Tuning a nanobody against an ArsR family regulator

The target is an ArsR family transcriptional regulator from Ralstonia syzygii: MPENLRAARLCHDHLAGQLGTDVSARLLERGWIVRHDDAHTAYDVTAAGERAFAVIGIDVTALRGARRRFAYGCMDWSERRPHLAGALGAALAERCLALGWLARQKHSRALTLTDAGVAGLRAWLVSE

The starting nanobody, numbered sequentially along its chain, is: EVQLVESGGGLVQAGGSLRLSCVASGIDVIKHNLAWYRQPPGNERDWVATIGLFGIKYADSVKGRFTVSRDNAKNTLYLQMNSLEPEDTATYYCWDKNSRIWGQGTLVTVSS

Predicted starting complex, target first:
């Protein structure tokens, strides 16, 4: 797999690659998403997670009501770690693009992490 | 082409300090998951610390004594090593997880 695709890409509509798996791992580490009762790969969002997602404009309650699976870990082929998929994963990818944190590369599924994205993701995922 | 070049190794007495540097080219250090590993004489490489976009993690054996940092302007990863012990004697390598490139290593010898 080309290095730019390994670094960050869309898997359908959610974040994958080194960035996508790092974001997913950080969400778990923050306790914003948690593994559901050994329901294999399914995730729940905690009360703290709902508030955190709202900060970047994601309405978790609305996503729970959507037709598609809410949130689950999808095994990332290149990283051999899960990335966040489902309605929540798609909403996160869309918000990162809309905020200018990520940009699509022409004629590719690869994503560019912008300087705004470094600052924004750190402010969101690292700060207290 | 990705290159990582370590420096700052040497001989130091137990209880002393050293700062290792890893100068990177071909990558932006602030966008990558970077790590320090060490290889004691006659042993395998052991993980020391990782610095990524969202945080820093340390091996239990170095926690509280070692500090990882980055200087974006110099595109350099640092390892500040304090309270050094003879068991810290090793060749220290920096590693970029994203490109899977290793540096050449720098030798640290801690004498009692």
């Amino acid at each position: 797999m080309p290095e730019n695709l390994r670094a960050a890409r869309l898997c359908h509509d959610h974040l994958a690659g080194q960035l996508g798996t790092d974001v997913s791992a950080r969400l778990l580490e923050r306790g914003w998403i948690v593994r559901h009762d050994d329901a294999h790969t399914a995730y729940d969002v905690t009360a703290a997670g709902e508030r955190a997602f709202a900060v970047i404009g994601i309405d978790v309650t609305a996503l729970r009501g959507a037709r598609r699976r809410f949130a689950y870990g999808c095994m990332d082929w290149s990283e051999r770690r899960p990335h966040l998929a489902g309605a929540l994963g798609a909403a996160l990818a869309e918000r990162c693009l809309a905020l200018g944190w990520l940009a699509r590369q022409k004629h590719s599924r690869a994503l560019t992490l912008t300087d705004a994205g470094v600052a924004g993701l750190r402010a969101w995922l690292v700060s207290e | 082409e990705v290159q990582l070049v370590e420096s700052g190794g040497g001989l130091v007495q137990a209880g002393g300090s050293l700062r290792l540097s890893c100068v990177a080219s071909g990558i932006d250090v602030i966008k990558h998951n970077l790590a320090w590993y060490r290889q004691p004489p006659g042993n395998e490489r052991d993980w020391v610390a990782t610095i990524g976009l969202f945080g820093i993690k340390y091996a239990d054996s170095v926690k509280g004594r070692f500090t990882v940092s980055r200087d974006n302007a110099k595109n350099t990863l640092y390892l500040q090593m304090n309270s050094l012990e003879p068991e810290d004697t090793a060749t220290y390598y920096c590693w970029d997880k994203n490109s899977r490139i290793w540096g050449q290593g720098t030798l640290v010898t801690v004498s009692s």

All structures and effects on binding here are computed estimates, and none has been tested by experiment.

Q: Does predicted binding go up, go down or stay flat when the binder's CDR3 residue Asn98 is swapped to Tyr?

A: It stays about flat. Asn98 hydrogen-bonds to the target's Gln18, whereas the longer Tyr lies against target Glu3, Asn4 and Ala7. Both make a backbone hydrogen bond to target Arg6. The new packing seems to just repay the lost Gln18 contact, so the starting sequence remains the working design.

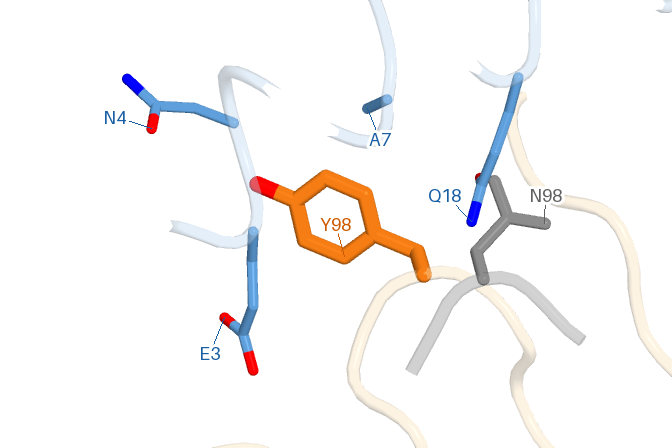
Asn98 to Tyr, with the old side chain in gray, the new one in orange and target Glu3, Asn4, Ala7 and Gln18 in blue. Throughout, dashed lines are the polar contacts of just the one model drawn; the text counts only contacts that most of the models share.

Q: Would swapping Leu53 to Ala in CDR2 hurt the binder's modeled grip?

A: Yes, badly. Leu53 rests on the target's helical Val118 and Arg122, and its backbone hydrogen-bonds to Arg122. The mutant cannot be placed reliably on the target. Ala keeps the backbone atoms, so the missing hydrophobic bulk is the likely cause.

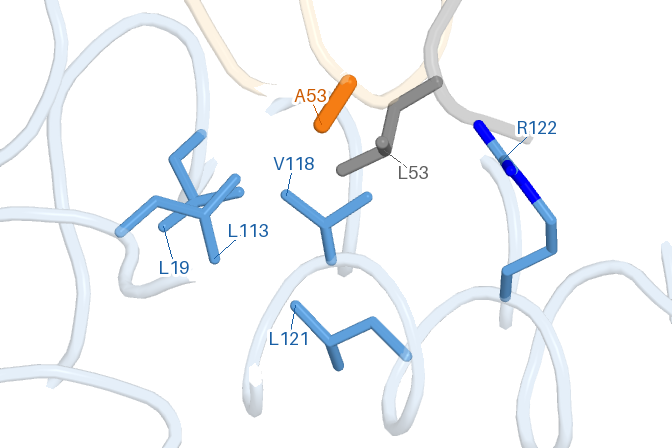
Leu53 to Ala, with target Leu113, Val118, Leu121 and Arg122.

Q: Is binding expected to rise after two CDR1 swaps, Lys31 to Thr and Asn33 to Tyr?

A: No, it falls steeply, and no dependable complex emerges. Lys31 forms a salt bridge with target Asp115, hydrogen-bonds to the backbone of target Leu113 and leans on target Val118. Asn33 hydrogen-bonds to target Asp22. Thr is short and uncharged, and Tyr is much bulkier than Asn, so either could be responsible.

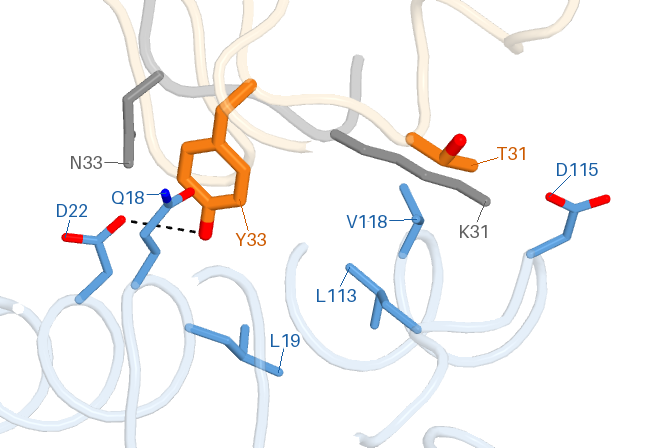
Lys31 to Thr and Asn33 to Tyr, with target Asp22, Leu113, Asp115 and Val118.

Q: What do Phe54 to Tyr in CDR2 and Arg100 to Tyr in CDR3 together do to predicted affinity?

A: It decreases sharply, and the binding mode becomes uncertain. Phe54 sits between target helices, among Asp22, Val23, Arg26, Leu121, Leu125 and Val126, while Arg100 lies against target Arg6. An added hydroxyl may be hard to accommodate in the largely hydrophobic site around position 54, but this mutant cannot separate the two swaps.

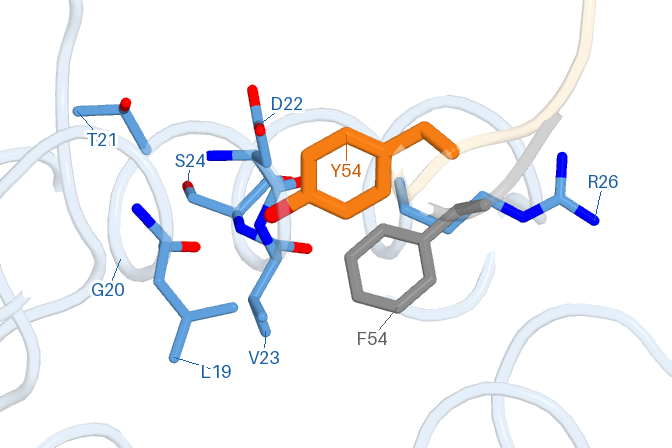
Phe54 to Tyr, laid onto the earlier design's pose, with target Leu19, Asp22, Val23 and Arg26.

Q: Is Lys97 to Arg in CDR3 a predicted gain, a loss or neutral for binding?

A: A gain. Lys97 lies near the target's Arg81, also positive, with no salt bridge to compensate. Arg has the same neighbor but also pairs with target Asp22, probably helped by its longer reach and broad guanidinium group. Arg97 enters the working design.

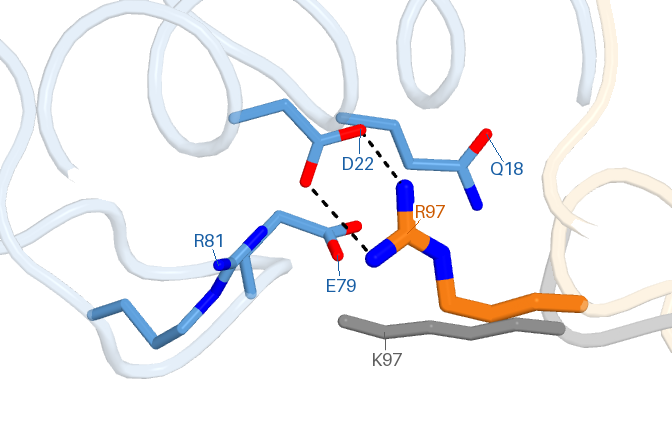
Lys97 to Arg, with target Gln18, Asp22, Glu79 and Arg81.

Q: With Leu53 to Gln and Asn98 to Ser, does modeled binding move up, move down or stay flat?

A: Down. Gln53 keeps the backbone bond to target Arg122 but gives up packing on Val118 and Arg122 for contact with Leu113. Ser98 leaves target Gln18, hydrogen-bonds to Glu3, touches Ala7 and makes a backbone bond to Arg6. The binder's Arg97 switches from target Asp22 to Glu79, and its Asp96 comes near the similarly charged target Glu3. Losing the hydrophobic fit at 53 is a plausible cause, though much shifts at once.

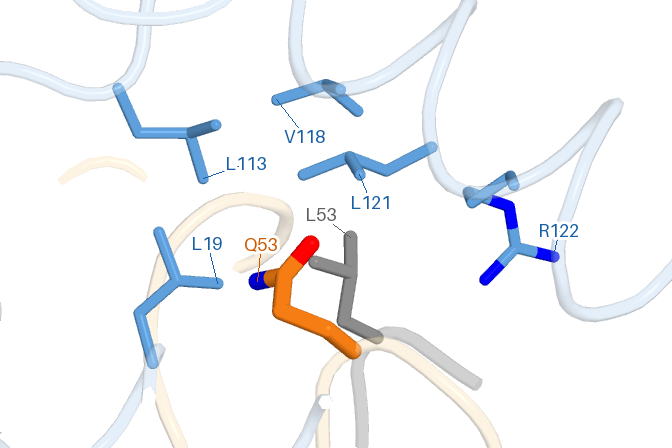
Leu53 to Gln, with target Leu113, Val118, Leu121 and Arg122.

Q: Would Phe54 to Met together with Arg97 to Leu be expected to hurt the grip?

A: Yes, severely, and the model finds no convincing placement. Met is hydrophobic but more flexible than the ring it replaces between the target's helices. Leu97 cannot form the salt bridge to target Asp22. With both changed, the loss does not establish that Met is unsuitable at 54.

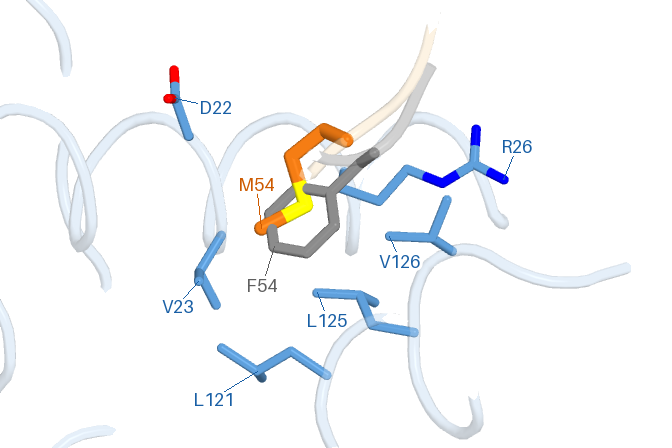
Phe54 to Met, with target Val23, Arg26, Leu121, Leu125 and Val126.

Q: Does predicted binding rise after Arg100 to Asn?

A: No, it falls. Arg100 sits near the target's Arg6, so removing its charge might seem helpful, but Asn makes no lasting contact with the target. The contacts do not explain this loss, and they show that neighboring like charges are not always worth removing.

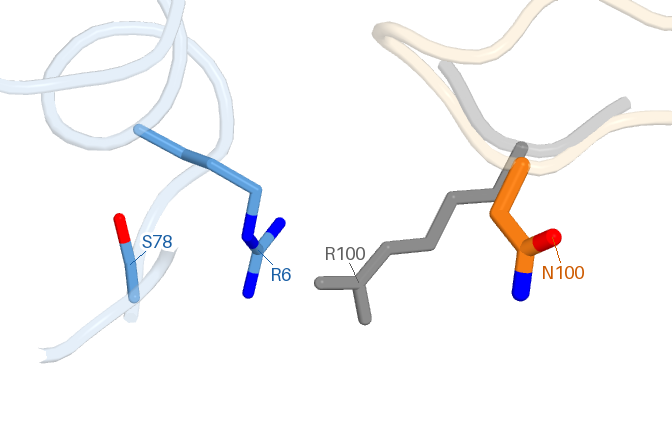
Arg100 to Asn, with target Arg6 and Ser78.

Q: How is computed affinity affected by Lys31 to Tyr combined with Asn98 to Asp?

A: It drops a long way, leaving no trustworthy pose. Tyr cannot reproduce the salt bridge from Lys31 to target Asp115. At 98, Asp replaces the amide that bonded to target Gln18 and may bring negative charge toward target Glu3. Either swap, or both, could do the damage.

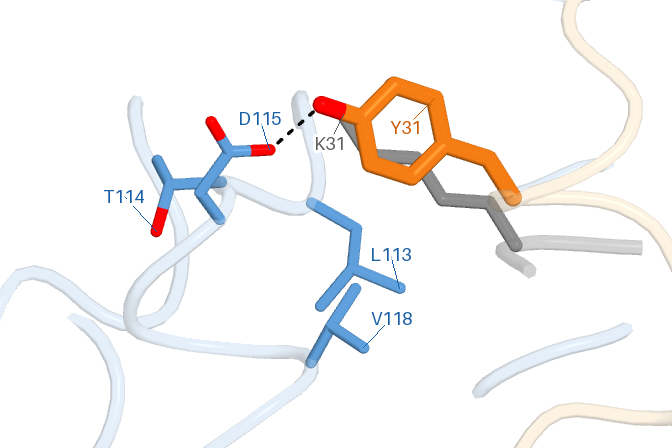
Lys31 to Tyr, with target Leu113, Thr114, Asp115 and Val118.

Q: Should Leu53 to Glu be labeled a gain, a loss or neutral in modeled binding?

A: A large loss, with no settled binding mode. The target's Arg122 might look like a partner for Glu, but Leu53 lies against both that residue and Val118. Partly burying a carboxylate there probably costs more than any charge pairing returns.

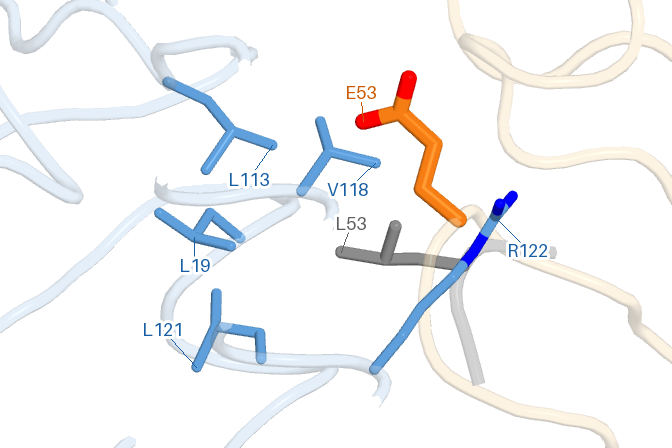
Leu53 to Glu, with target Leu19, Val118, Leu121 and Arg122.

Q: Does Leu53 to Gln on its own send predicted binding up, send it down or leave it flat?

A: Far down. Gln only grazes target Leu113, Val118, Arg122 and Val126, and the backbone bond to Arg122 disappears. The binder's Phe54 picks up contacts with target Leu19 and Arg26, without rescuing the mutant. With Ala and Glu, this suggests that position 53 needs both bulk and nonpolar character. The milder loss when Ser98 accompanied Gln53 hints that Ser offset some of the harm.

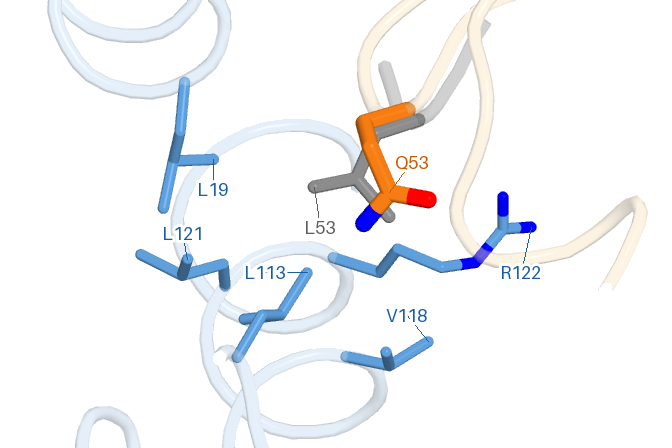
Leu53 to Gln, with target Leu113, Val118, Leu121 and Arg122.

Q: Would Phe54 to Asn hurt the predicted grip?

A: Yes, greatly, and the mutant cannot be positioned with confidence. This swap stands alone, so the loss belongs to position 54. A small polar amide is presumably a poor substitute for a ring against the target's Val23, Leu121, Leu125 and Val126.

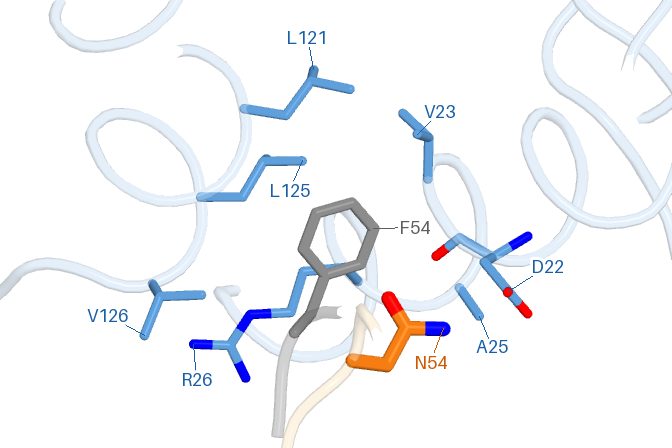
Phe54 to Asn, laid onto the earlier design's pose, with target Val23, Leu121, Leu125 and Val126.

Q: Does computed binding rise after Phe54 to His plus Arg100 to Glu?

A: No, it falls heavily, and the model yields no reliable complex. His keeps a ring but brings polar nitrogens into the hydrophobic site. Glu100 could in principle pair with target Arg6, yet no benefit is evident. Both positions have already suffered from single swaps, so the blame cannot be assigned.

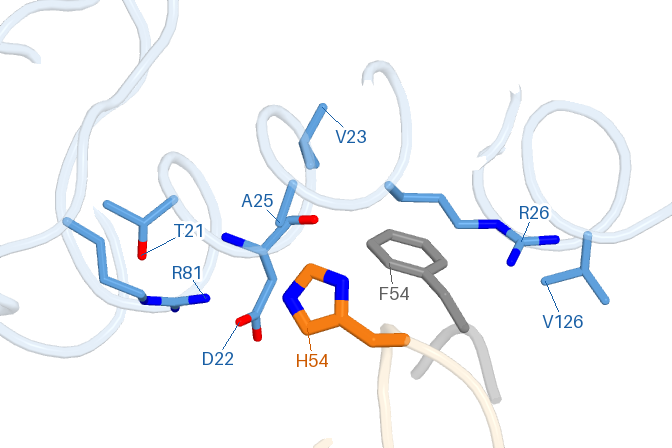
Phe54 to His, laid onto the earlier design's pose, with target Asp22, Val23, Arg26 and Val126.

Q: What effect does Asn98 to Leu have on predicted affinity?

A: Affinity increases. Leu gives up the hydrogen bond to target Gln18 but stays against that residue, spreads over target Glu3, Arg6 and Ala7, and makes a backbone bond to Arg6. Tyr reached the same helix but lost Gln18, so Leu's size may suit the gap better. Although the binder's Leu53 slips off target Val118, Leu98 joins Arg97 in the working design.

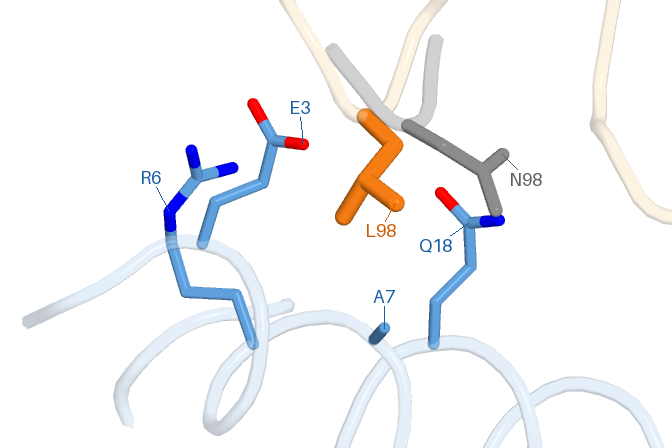
Asn98 to Leu, with target Glu3, Arg6, Ala7 and Gln18.

Q: Is Asn33 to Tyr with Ser99 to Asn a gain, a loss or neutral for expected binding?

A: A loss. Tyr33 forfeits the hydrogen bond to target Asp22 and finds no consistent partner in its place. In CDR3, position 99 only brushes target Glu3, whether it is Ser or Asn. That points to position 33, though neither swap is tested alone.

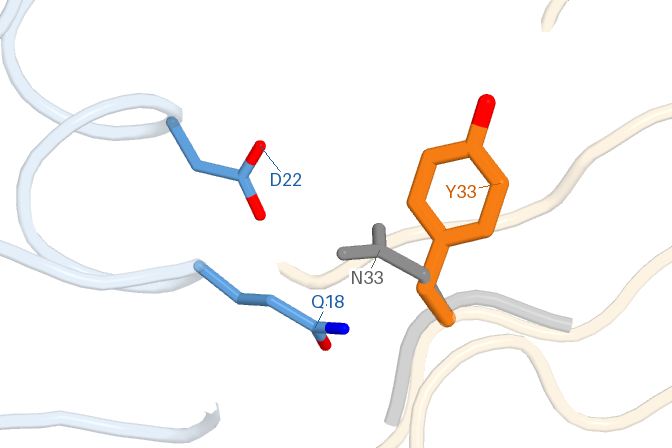
Asn33 to Tyr, with target Gln18 and Asp22.

Q: Is predicted binding up, down or flat after Phe54 to Leu and Ser99 to Thr?

A: Up. Leu54 meets the same target residues as Phe did, so an aromatic ring appears unnecessary. Thr99, like Ser, only skims target Glu3. Elsewhere, the binder's Ile30 and Leu53 gain contact with target Val118, and its Lys31 with target Leu113. A smaller hydrophobic residue at 54 may let these loops settle closer, but the credit belongs to the pair, and both swaps are kept.

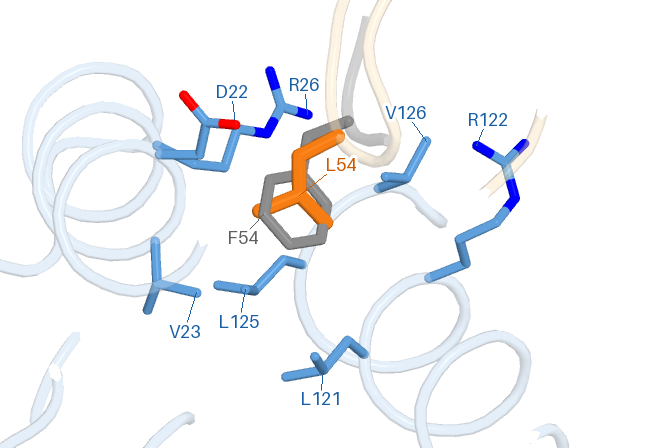
Phe54 to Leu, with target Asp22, Val23, Arg26, Leu121, Leu125 and Val126.

That mutant is the best design overall, carrying Phe54 to Leu, Lys97 to Arg, Asn98 to Leu and Ser99 to Thr. Its interface is modeled with confidence, and it is predicted to bind far better than the starting nanobody.

Its sequence is: EVQLVESGGGLVQAGGSLRLSCVASGIDVIKHNLAWYRQPPGNERDWVATIGLLGIKYADSVKGRFTVSRDNAKNTLYLQMNSLEPEDTATYYCWDRLTRIWGQGTLVTVSS

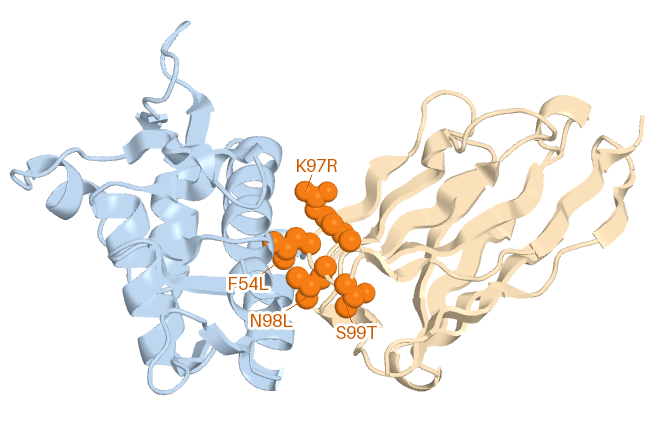
The final complex, with the target in pale blue, the binder in pale orange and the side chains that differ from the start as orange spheres.

Against this target, the predictions favor a hydrophobic core in CDR2. The binder's Leu53 covers target Val118, Leu121 and Arg122, and its Leu54 fills the site lined by target Val23, Leu121, Leu125 and Val126. They also favor a medium-sized nonpolar residue at binder position 98, against target Glu3, Arg6 and Ala7.

Around these, the best model keeps polar partners for the target's acidic residues: binder Lys31 for Asp115, Asn33 for Asp22, Lys57 for Glu29, and Arg97 for Glu79, which replaces its earlier partner Asp22. Arg is preferred to Lys at 97, while support for Lys31 and Asn33 comes only from paired swaps, and Lys57 is never varied.

The predictions argue against shrinking Leu53, putting polar or charged side chains at 53 or 54, and removing Arg100 merely because it lies near a positive charge on the target.